Designing a minibinder for a finger millet protein

The site on this target, a reverse transcriptase zinc-binding domain-containing protein from Eleusine coracana subsp. coracana, posed a mixed chemical problem. Its largely helical surface set tryptophans and phenylalanines among many arginines and a lysine. A binder had to cover the aromatic rings without leaving the nearby positive charges cut off from water or a polar partner.

Target sequence: MKPCFWGRCILSLIRESGRVGRLPKCRFFLWLVAHDRCWTADRLAHRGLEHPEKCPLCDQEDETIDHILVSCVFARQFWFSLLRQVGLQQLSPLPDNKCFMEWWKMASEAAGGLTSRGLNTLIILGAWILWNHRNRCVFDGVSPSLAAALVQAGEERYLWELAGAKGFILFDSPAP

Starting minibinder, 66 residues: MTFEQAKERLREWYRENGGPAELDGVETDDDLADESVYQIDRSPDRDNDEIAEAALIVNEELEARR

Predicted complex (target, then binder):
């Protein structure tokens, strides 16, 4: 399945940033998201493979990539807390946001200008953290923890800034 | 890295890591690509930027050939 126009735009931005830190795995992850090829429970079930019964983060709904990244109650709490750290909590996903790429597009357009560059980098980071947290729950038996996910996001943001991810600098400025 | 080099790098990685018991079932390029997706997220402590790049090269090329 080919990515939509927004998916192609995001893949281009990710390609440019692929020289820093842990970006190759993050780039591959987002390529899979854009092509709907992540091995969530719904994809495993489609192939007749063993899969979790419910989302490993919220334990309430079936796992899909859009659920994990945007509609899950855990994900929505994560995004609100993460975006609040940079004063953009009003762009957080709402309960009726069901598609990660559509939410991302709308949030980026609403942010506009230079803020959208920082927001896009933060959304890439946040999606990467959510996916890693989900994998630890599935493969290592870790219980989901919003606090742990947010700590990891902060640590990873620091590493990405050291490696040259400059969009985050825009969030350190005082409010106008 | 070329497409053929990326495929060989993924096969080497599977052999080094004890690959799934069903490595014999990885006969086609599509099988190799699917296995790369299945395996790469199972252990973050075994992350390798070269492996992620090889997986992207293989998967992106096969998608383009459709």
């Amino acid at each position: 399945m080919k990515p939509c126009f927004w998916g192609r735009c995001i893949l281009s931005l990710i390609r440019e940033s692929g020289r820093v830190g842990r970006l190759p795995k993050c780039r591959f992850f987002l390529w899979l998201v854009a092509h709907d090829r992540c091995w969530t429970a719904d994809r495993l079930a489609h192939r007749g493979l063993e899969h979790p019964e419910k989302c490993p983060l919220c334990d309430q709904e079936d796992e899909t990539i859009d659920h994990i990244l945007v509609s899950c109650v855990f994900a929505r709490q994560f995004w609100f807390s993460l975006l609040r750290q940079v004063g953009l909590q009003q762009l957080s996903p709402l309960p009726d946001n069901k598609c990660f790429m559509e939410w991302w597009k709308m949030a980026s357009e609403a942010a506009g200008g230079l803020t959208s560059r920082g927001l896009n980098t933060l959304i890439i980071l946040g999606a990467w953290i959510l996916w890693n947290h989900r994998n630890r729950c599935v493969f290592d038996g870790v219980s989901p923890s919003l606090a742990a996910a947010l700590v990891q996001a902060g640590e990873e943001r620091y590493l990405w800034e050291l490696a040259g991810a400059k969009g985050f600098i825009l969030f350190d400025s005082p409010a106008p | 890295m070329t497409f053929e080099q990326a495929k060989e790098r993924l096969r080497e990685w599977y052999r080094e890591n004890g690959g799934p018991a069903e490595l014999d079932g990885v006969e086609t390029d599509d099988d190799l690509a699917d296995e790369s997706v299945y395996q790469i997220d199972r252990s973050p402590d075994r992350d390798n930027d070269e492996i992620a790049e090889a997986a992207l090269i293989v998967n992106e090329e096969l998608e383009a050939r459709r």

In the starting complex, the binder's second helix lay against target residues including F28, W39, W131 and F139, while its third helix ran along target P24, F28, W31 and H35. Every structure and effect on binding described here is a model's prediction, presumably reasonable but never measured. Each mutant was built from the current lead and compared with it, beginning with the starting design.

1. The first mutant combined D47->S, D49->Y and R66->E. Binder D47 had grazed target K25, D49 had rested on target P24, and R66 had sat near the like charge of target R37. The mutant was expected to be a weaker binder. The model could not place it reliably, so there were no new contacts to read. Removing acids near target K25 may have cost more than relieving the repulsion gained, but the substitutions were not tested separately.

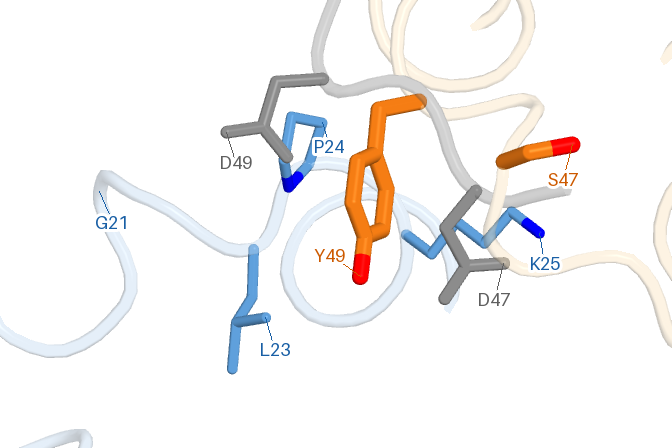
Binder D49->Y and D47->S beside target G21, L23, P24 and K25, with old side chains gray, new ones orange and target residues blue. Dashes in these pictures mark polar contacts in a single prediction; the description keeps to bonds found in a majority of the models.

2. D49->E, A55->S and E60->R all fell in the third helix. The original residues had touched target P24, F28 and W31, respectively, and E60 had also formed a salt bridge with target R15. The result was a predicted loss. No dependable binding arrangement emerged. An arginine facing target R15 or a hydroxyl against target F28 could each have been unfavorable, as could the longer acid at position 49.

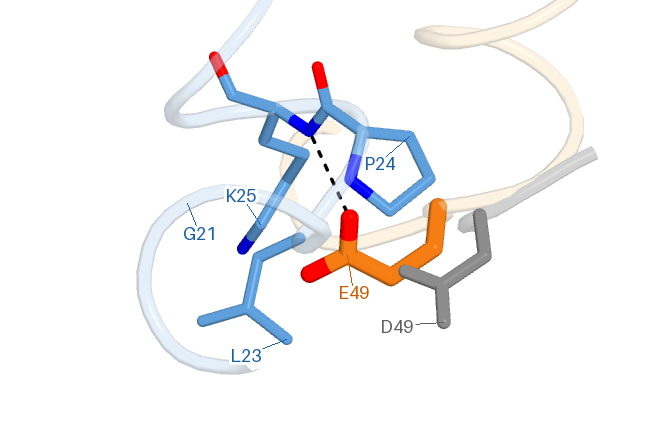
Binder D49->E with target G21, L23, P24 and K25.

3. N59->H replaced a third-helix asparagine that had lain against target F28 and W31 and hydrogen-bonded to target R37. By the model, this mutant was far more likely to bind, and it became the current lead. H59 kept the aromatic contacts but gave up the hydrogen bond, and binder D34 lost its salt bridge to target R37. Meanwhile, binder Y38 gained contact with target L44, L49 and F139. The flat imidazole ring probably suited its aromatic neighbors better than an amide did, and may have let the second helix settle more snugly.

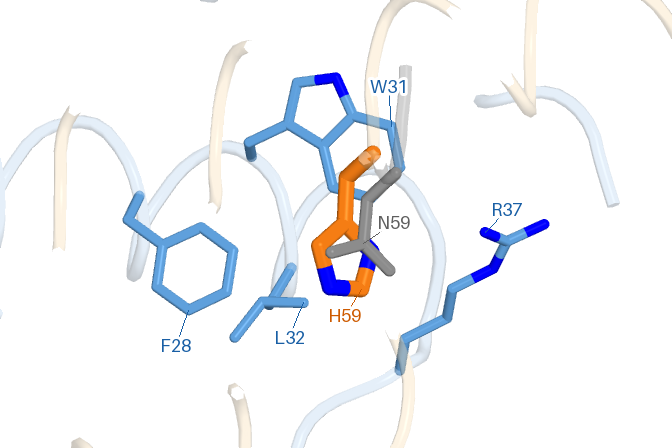
Binder N59->H among target F28, W31, L32 and R37.

4. D41->N exchanged a second-helix acid for its amide. D41 had hydrogen-bonded to target W131 and N135, touched target F139, and reached target R136 through a backbone hydrogen bond. The substitution was expected to hurt. N41 held on to target W131 and R136 but lost N135 and F139, suggesting that the amide fitted this polar network less well in this version of the binder.

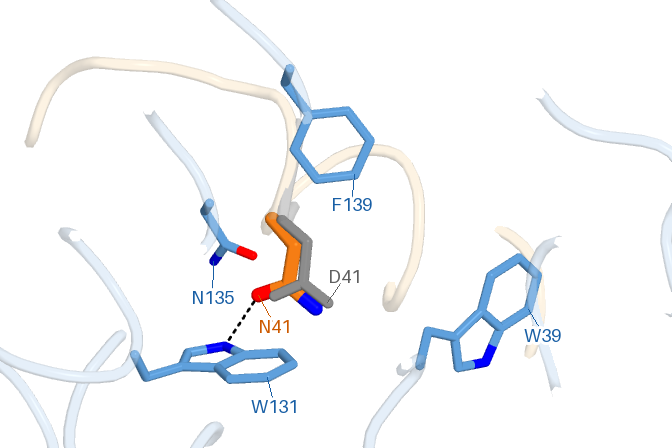
Binder D41->N with target W39, W131, N135 and F139.

5. Here D41->N came with the loop substitutions D24->E and G25->A. Neither loop residue had made lasting contact with the target, whereas D41 had engaged target W131, N135, R136 and F139. The model predicted a loss. The new loop residues stayed off the interface, and N41 retained only target W131. Binder R42 gained a backbone hydrogen bond to target R136, but binder D34 and I40 parted from target R47 and K25, respectively. The thinner network around position 41 was again a plausible cause.

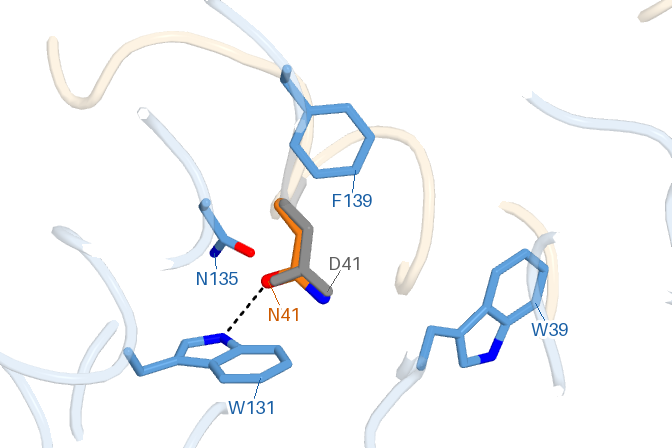
The D41->N substitution of this mutant, near target W39, W131, N135 and F139.

6. Y38->N put a small amide in place of the second-helix tyrosine nestled among target W39, L44, L49 and F139. This mutant was expected to be a much weaker binder. N38 reached only target W39, which binder D34 now touched as well. Asparagine was presumably too short and too polar to fill this hydrophobic patch.

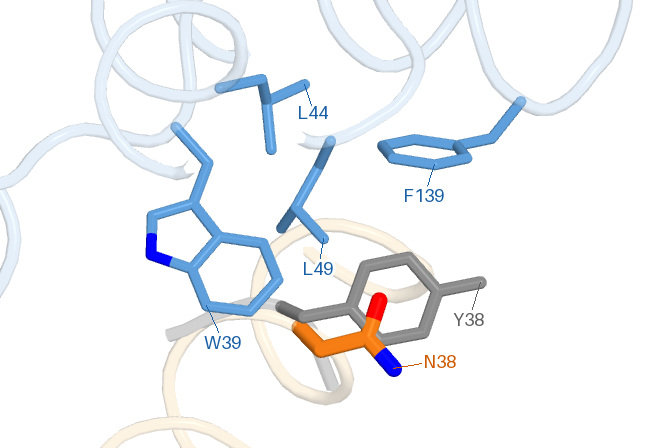
Binder Y38->N facing target W39, L44, L49 and F139.

7. Y38->F removed the hydroxyl from the same tyrosine, leaving the ring that had met target W39, L44, L49 and F139. By the model, the mutant was less likely to bind. F38 kept all of those neighbors, although binder D34 lost its salt bridge to target R47. The hydroxyl may have helped organize the polar rim of the patch, but the contacts at position 38 did not explain the difference.

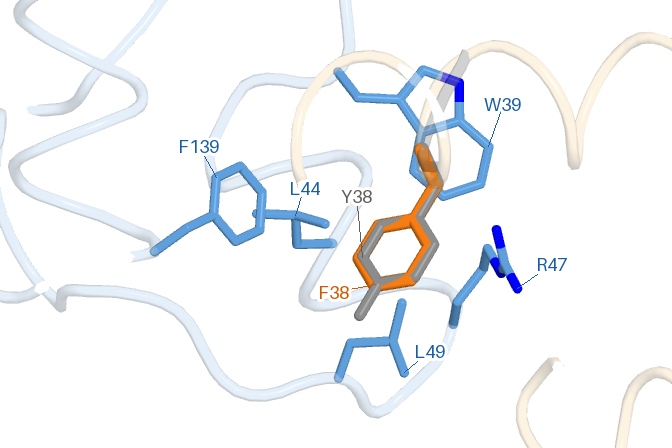
Binder Y38->F with target W39, L44, R47, L49 and F139.

8. This mutant joined V26->A, D41->N and E60->M. Binder V26 had lain away from the interface, D41 had engaged target W131, N135, R136 and F139, and E60 had paired with target R15 while leaning on target W31. The combination brought a predicted gain and became the current lead, carrying H59 with it. A26 stayed off the interface, N41 hydrogen-bonded to target W131 and N135, and M60 lay against target W31 without the salt bridge. Binder R46 now met target N135 and R136, despite the latter's like charge, while binder I40 left target K25. Since D41->N alone had been expected to hurt, the benefit probably depended on its companions. Methionine is a natural partner for a tryptophan ring, but no mutant isolated its effect.

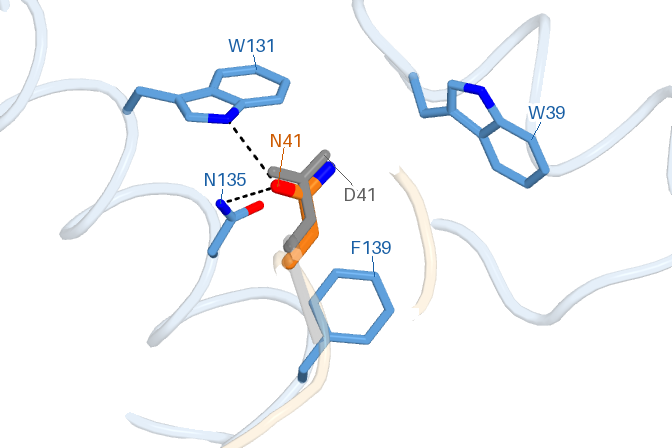
Binder D41->N in this combination, beside target W39, W131, N135 and F139.

9. D49->T, A52->L and E53->K altered the start of the third helix. In the current lead, D49 touched target R22, P24 and K25, holding K25 by both a salt bridge and a hydrogen bond to its backbone. A52 sat against target P24 and K25, and E53 against P24. A large predicted loss followed. T49 only brushed target P24 and K53 found no steady partner, although L52 extended to target F28. New contacts appeared elsewhere, including a salt bridge from binder D31 to target R47, but binder Y38 slipped off target L44 and L49. Lost negative charge and added bulk may together have shifted the binder.

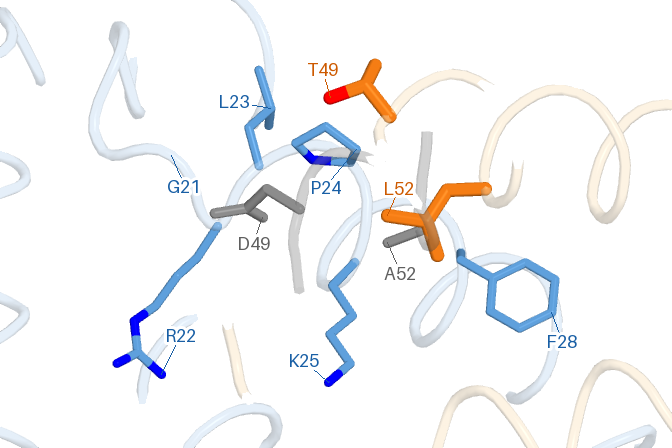
Binder A52->L and D49->T along target G21 through K25 and F28.

10. V37->T, N41->D and M60->Q were made together. Binder V37 had touched target L32 and W39, N41 had hydrogen-bonded to target W131 and N135, and M60 had rested on target W31. These substitutions were expected to hurt considerably. T37 lost target L32, while D41 kept the hydrogen bonds and Q60 stayed on target W31. Binder R46 withdrew from target N135 and R136. Placing polar groups against hydrophobic surfaces at positions 37 and 60 was a likely cost, though the share of each substitution was unknown.

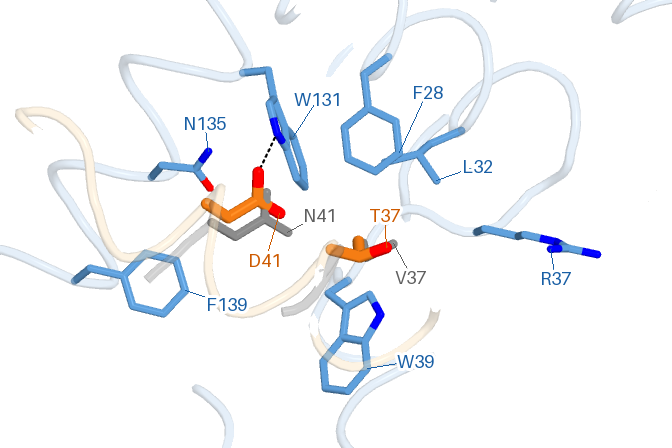
Binder N41->D and V37->T with target residues including L32, W39, W131 and N135.

11. A55->P changed a third-helix alanine that had sat against target F28. The mutant was far less likely to bind, by the model, which found no convincing placement for it. Proline lacks the backbone hydrogen needed to continue a helix, so it probably distorted the segment that presented binder L56 and H59 to the target's aromatic rings.

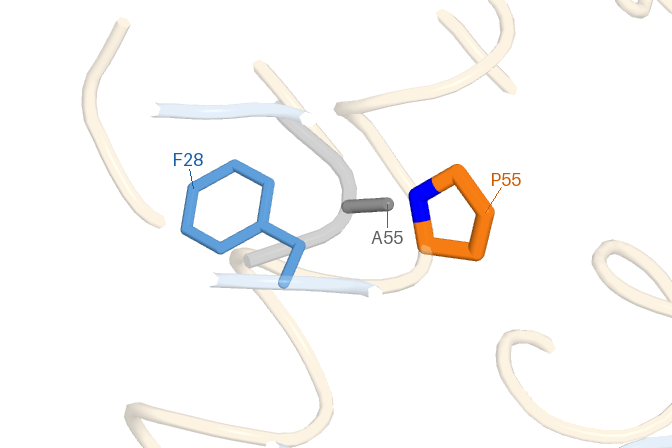
Binder A55->P next to target F28.

12. D49->N neutralized the aspartate that had touched target R22 and P24 and gripped both the side chain and backbone of target K25. The predicted loss was large. N49 retained only target P24. Binder R46 also left target N135 and R136, although binder R42 gained a backbone hydrogen bond to R136. Because asparagine is nearly the same size as aspartate, this single substitution pointed to the carboxylate, and its hold on target K25, as the important feature.

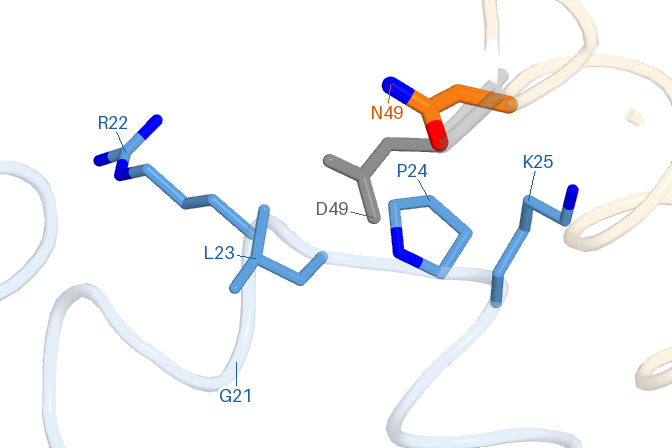
Binder D49->N beside target G21, R22, L23, P24 and K25.

13. N41->Q lengthened the amide that had hydrogen-bonded to target W131 and N135. Predicted binding was essentially unchanged, and the current lead was retained. Q41 hydrogen-bonded to the backbone of target W39 and lay against target W131 and F139. The longer side chain apparently traded one set of interactions for another of similar worth.

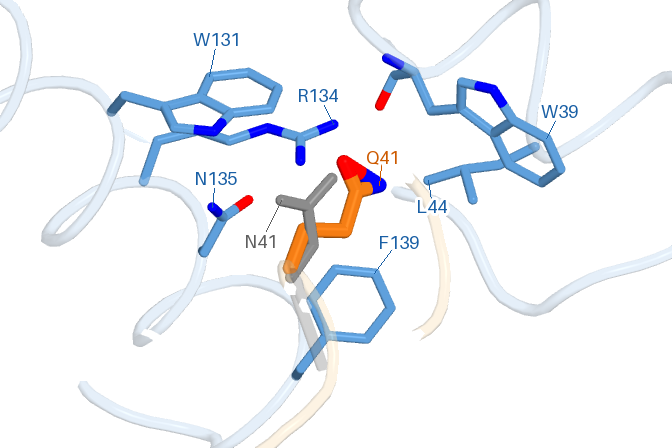
Binder N41->Q among target W39, L44, W131, R134, N135 and F139.

14. D49->N was combined with L56->F and E63->S along the third helix. Binder D49 had engaged target R22, P24 and K25, and L56 had covered target R27, F28 and W31. E63 had touched target W31 and H35 and formed a salt bridge with target R37. The model indicated a much weaker binder. F56 kept the leucine's neighbors, but N49 retained only target P24, S63 retained only target W31, and binder R46 again left target N135 and R136. D49->N had caused a large predicted loss by itself, so little could be concluded about the other substitutions.

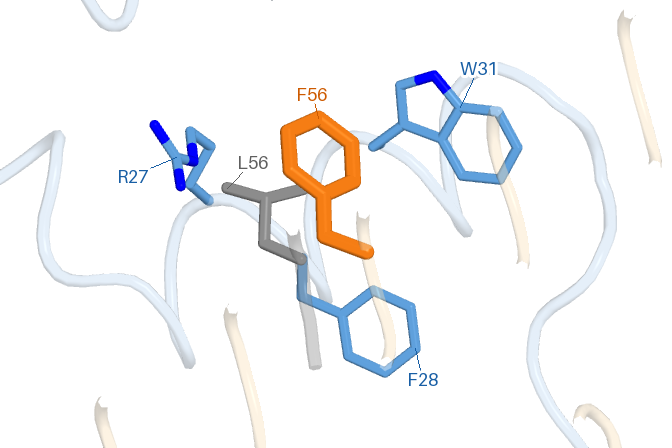
Binder L56->F against target R27, F28 and W31.

15. R42->Y placed an aromatic ring late in the second helix, where arginine had touched target F139. It was expected to hurt badly. Y42 reached target L49 as well as F139, and binder E35 replaced D34 as the partner of target R47. However, binder Y38 lost target F139, and N41 lost its hydrogen bond to target W131. The new ring may have competed with Y38 for the same patch and unsettled its neighbors.

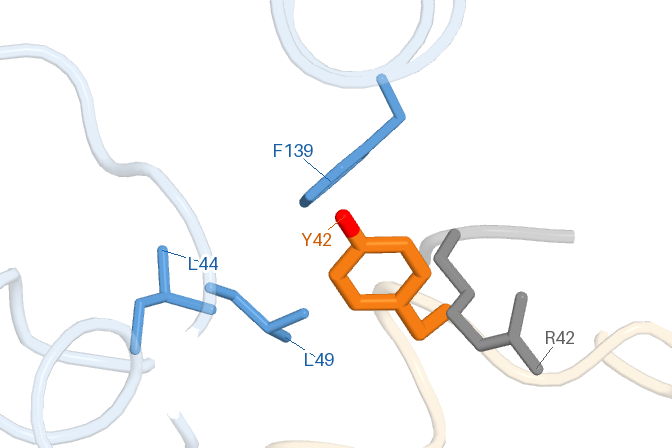
Binder R42->Y near target L44, L49 and F139.

16. D34->P, M60->F and E63->R involved both interface helices. Binder D34 had paired with target R47, M60 had lain on target W31, and E63 had touched target W31 and H35 while pairing with target R37. The outcome was a large predicted loss, with no trustworthy complex to inspect. The mutant removed acids that had partnered target arginines and put a positive charge near target R37. Either could have contributed, as could the proline's rigidity or the phenylalanine's bulk.

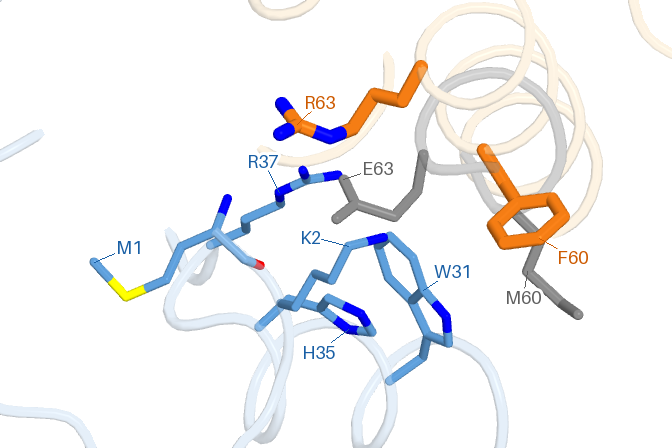
Binder E63->R and M60->F, laid onto the current lead's pose, with target M1, K2, W31, H35 and R37.

The best design overall was mutant 8, which carried V26->A, D41->N, N59->H and E60->M. It was expected to be a much stronger binder than the starting design, and its interface was modelled with confidence.

Final sequence: MTFEQAKERLREWYRENGGPAELDGAETDDDLADESVYQINRSPDRDNDEIAEAALIVHMELEARR

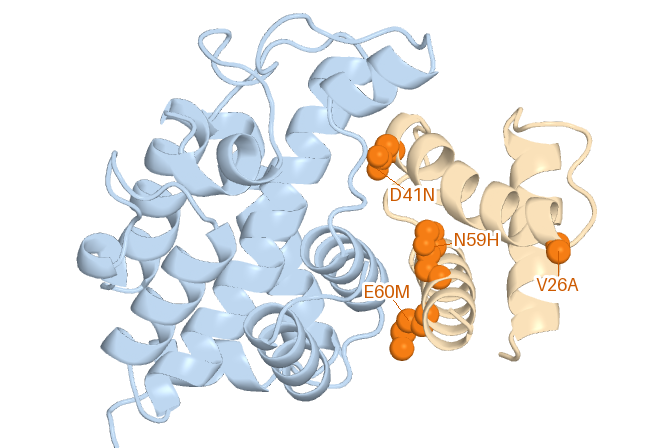
The whole final complex, with the target pale blue, the binder pale orange and side chains that differ from the start shown as orange spheres.

Taken together, the predictions favored a binder that covered the target's aromatic rings and met the surrounding positive charges with acids. Against target F28 and W31, they favored an unbroken third helix bearing small A55, nonpolar L56 and M60, and especially H59, the only single substitution to give a predicted gain. On the second helix, position 38 was best served by tyrosine, hydroxyl included, in the patch formed by target W39, L44, L49 and F139, with nonpolar V37 and I40 alongside it. Position 41 accepted either asparagine or glutamine beside target W131, while the merit of aspartate there seemed to depend on the rest of the binder.

Among the binder's acids, D49 facing target K25 had the clearest support. D34 and E63 paired with target R47 and R37, although neither was tested alone. The predictions argued against neutralizing position 49, shrinking position 38 to a small polar residue, adding a tyrosine at position 42 or putting proline at position 55. Less directly, they also discouraged polar replacements for V37 and M60 and new positive charges on the face of the third helix that met the target.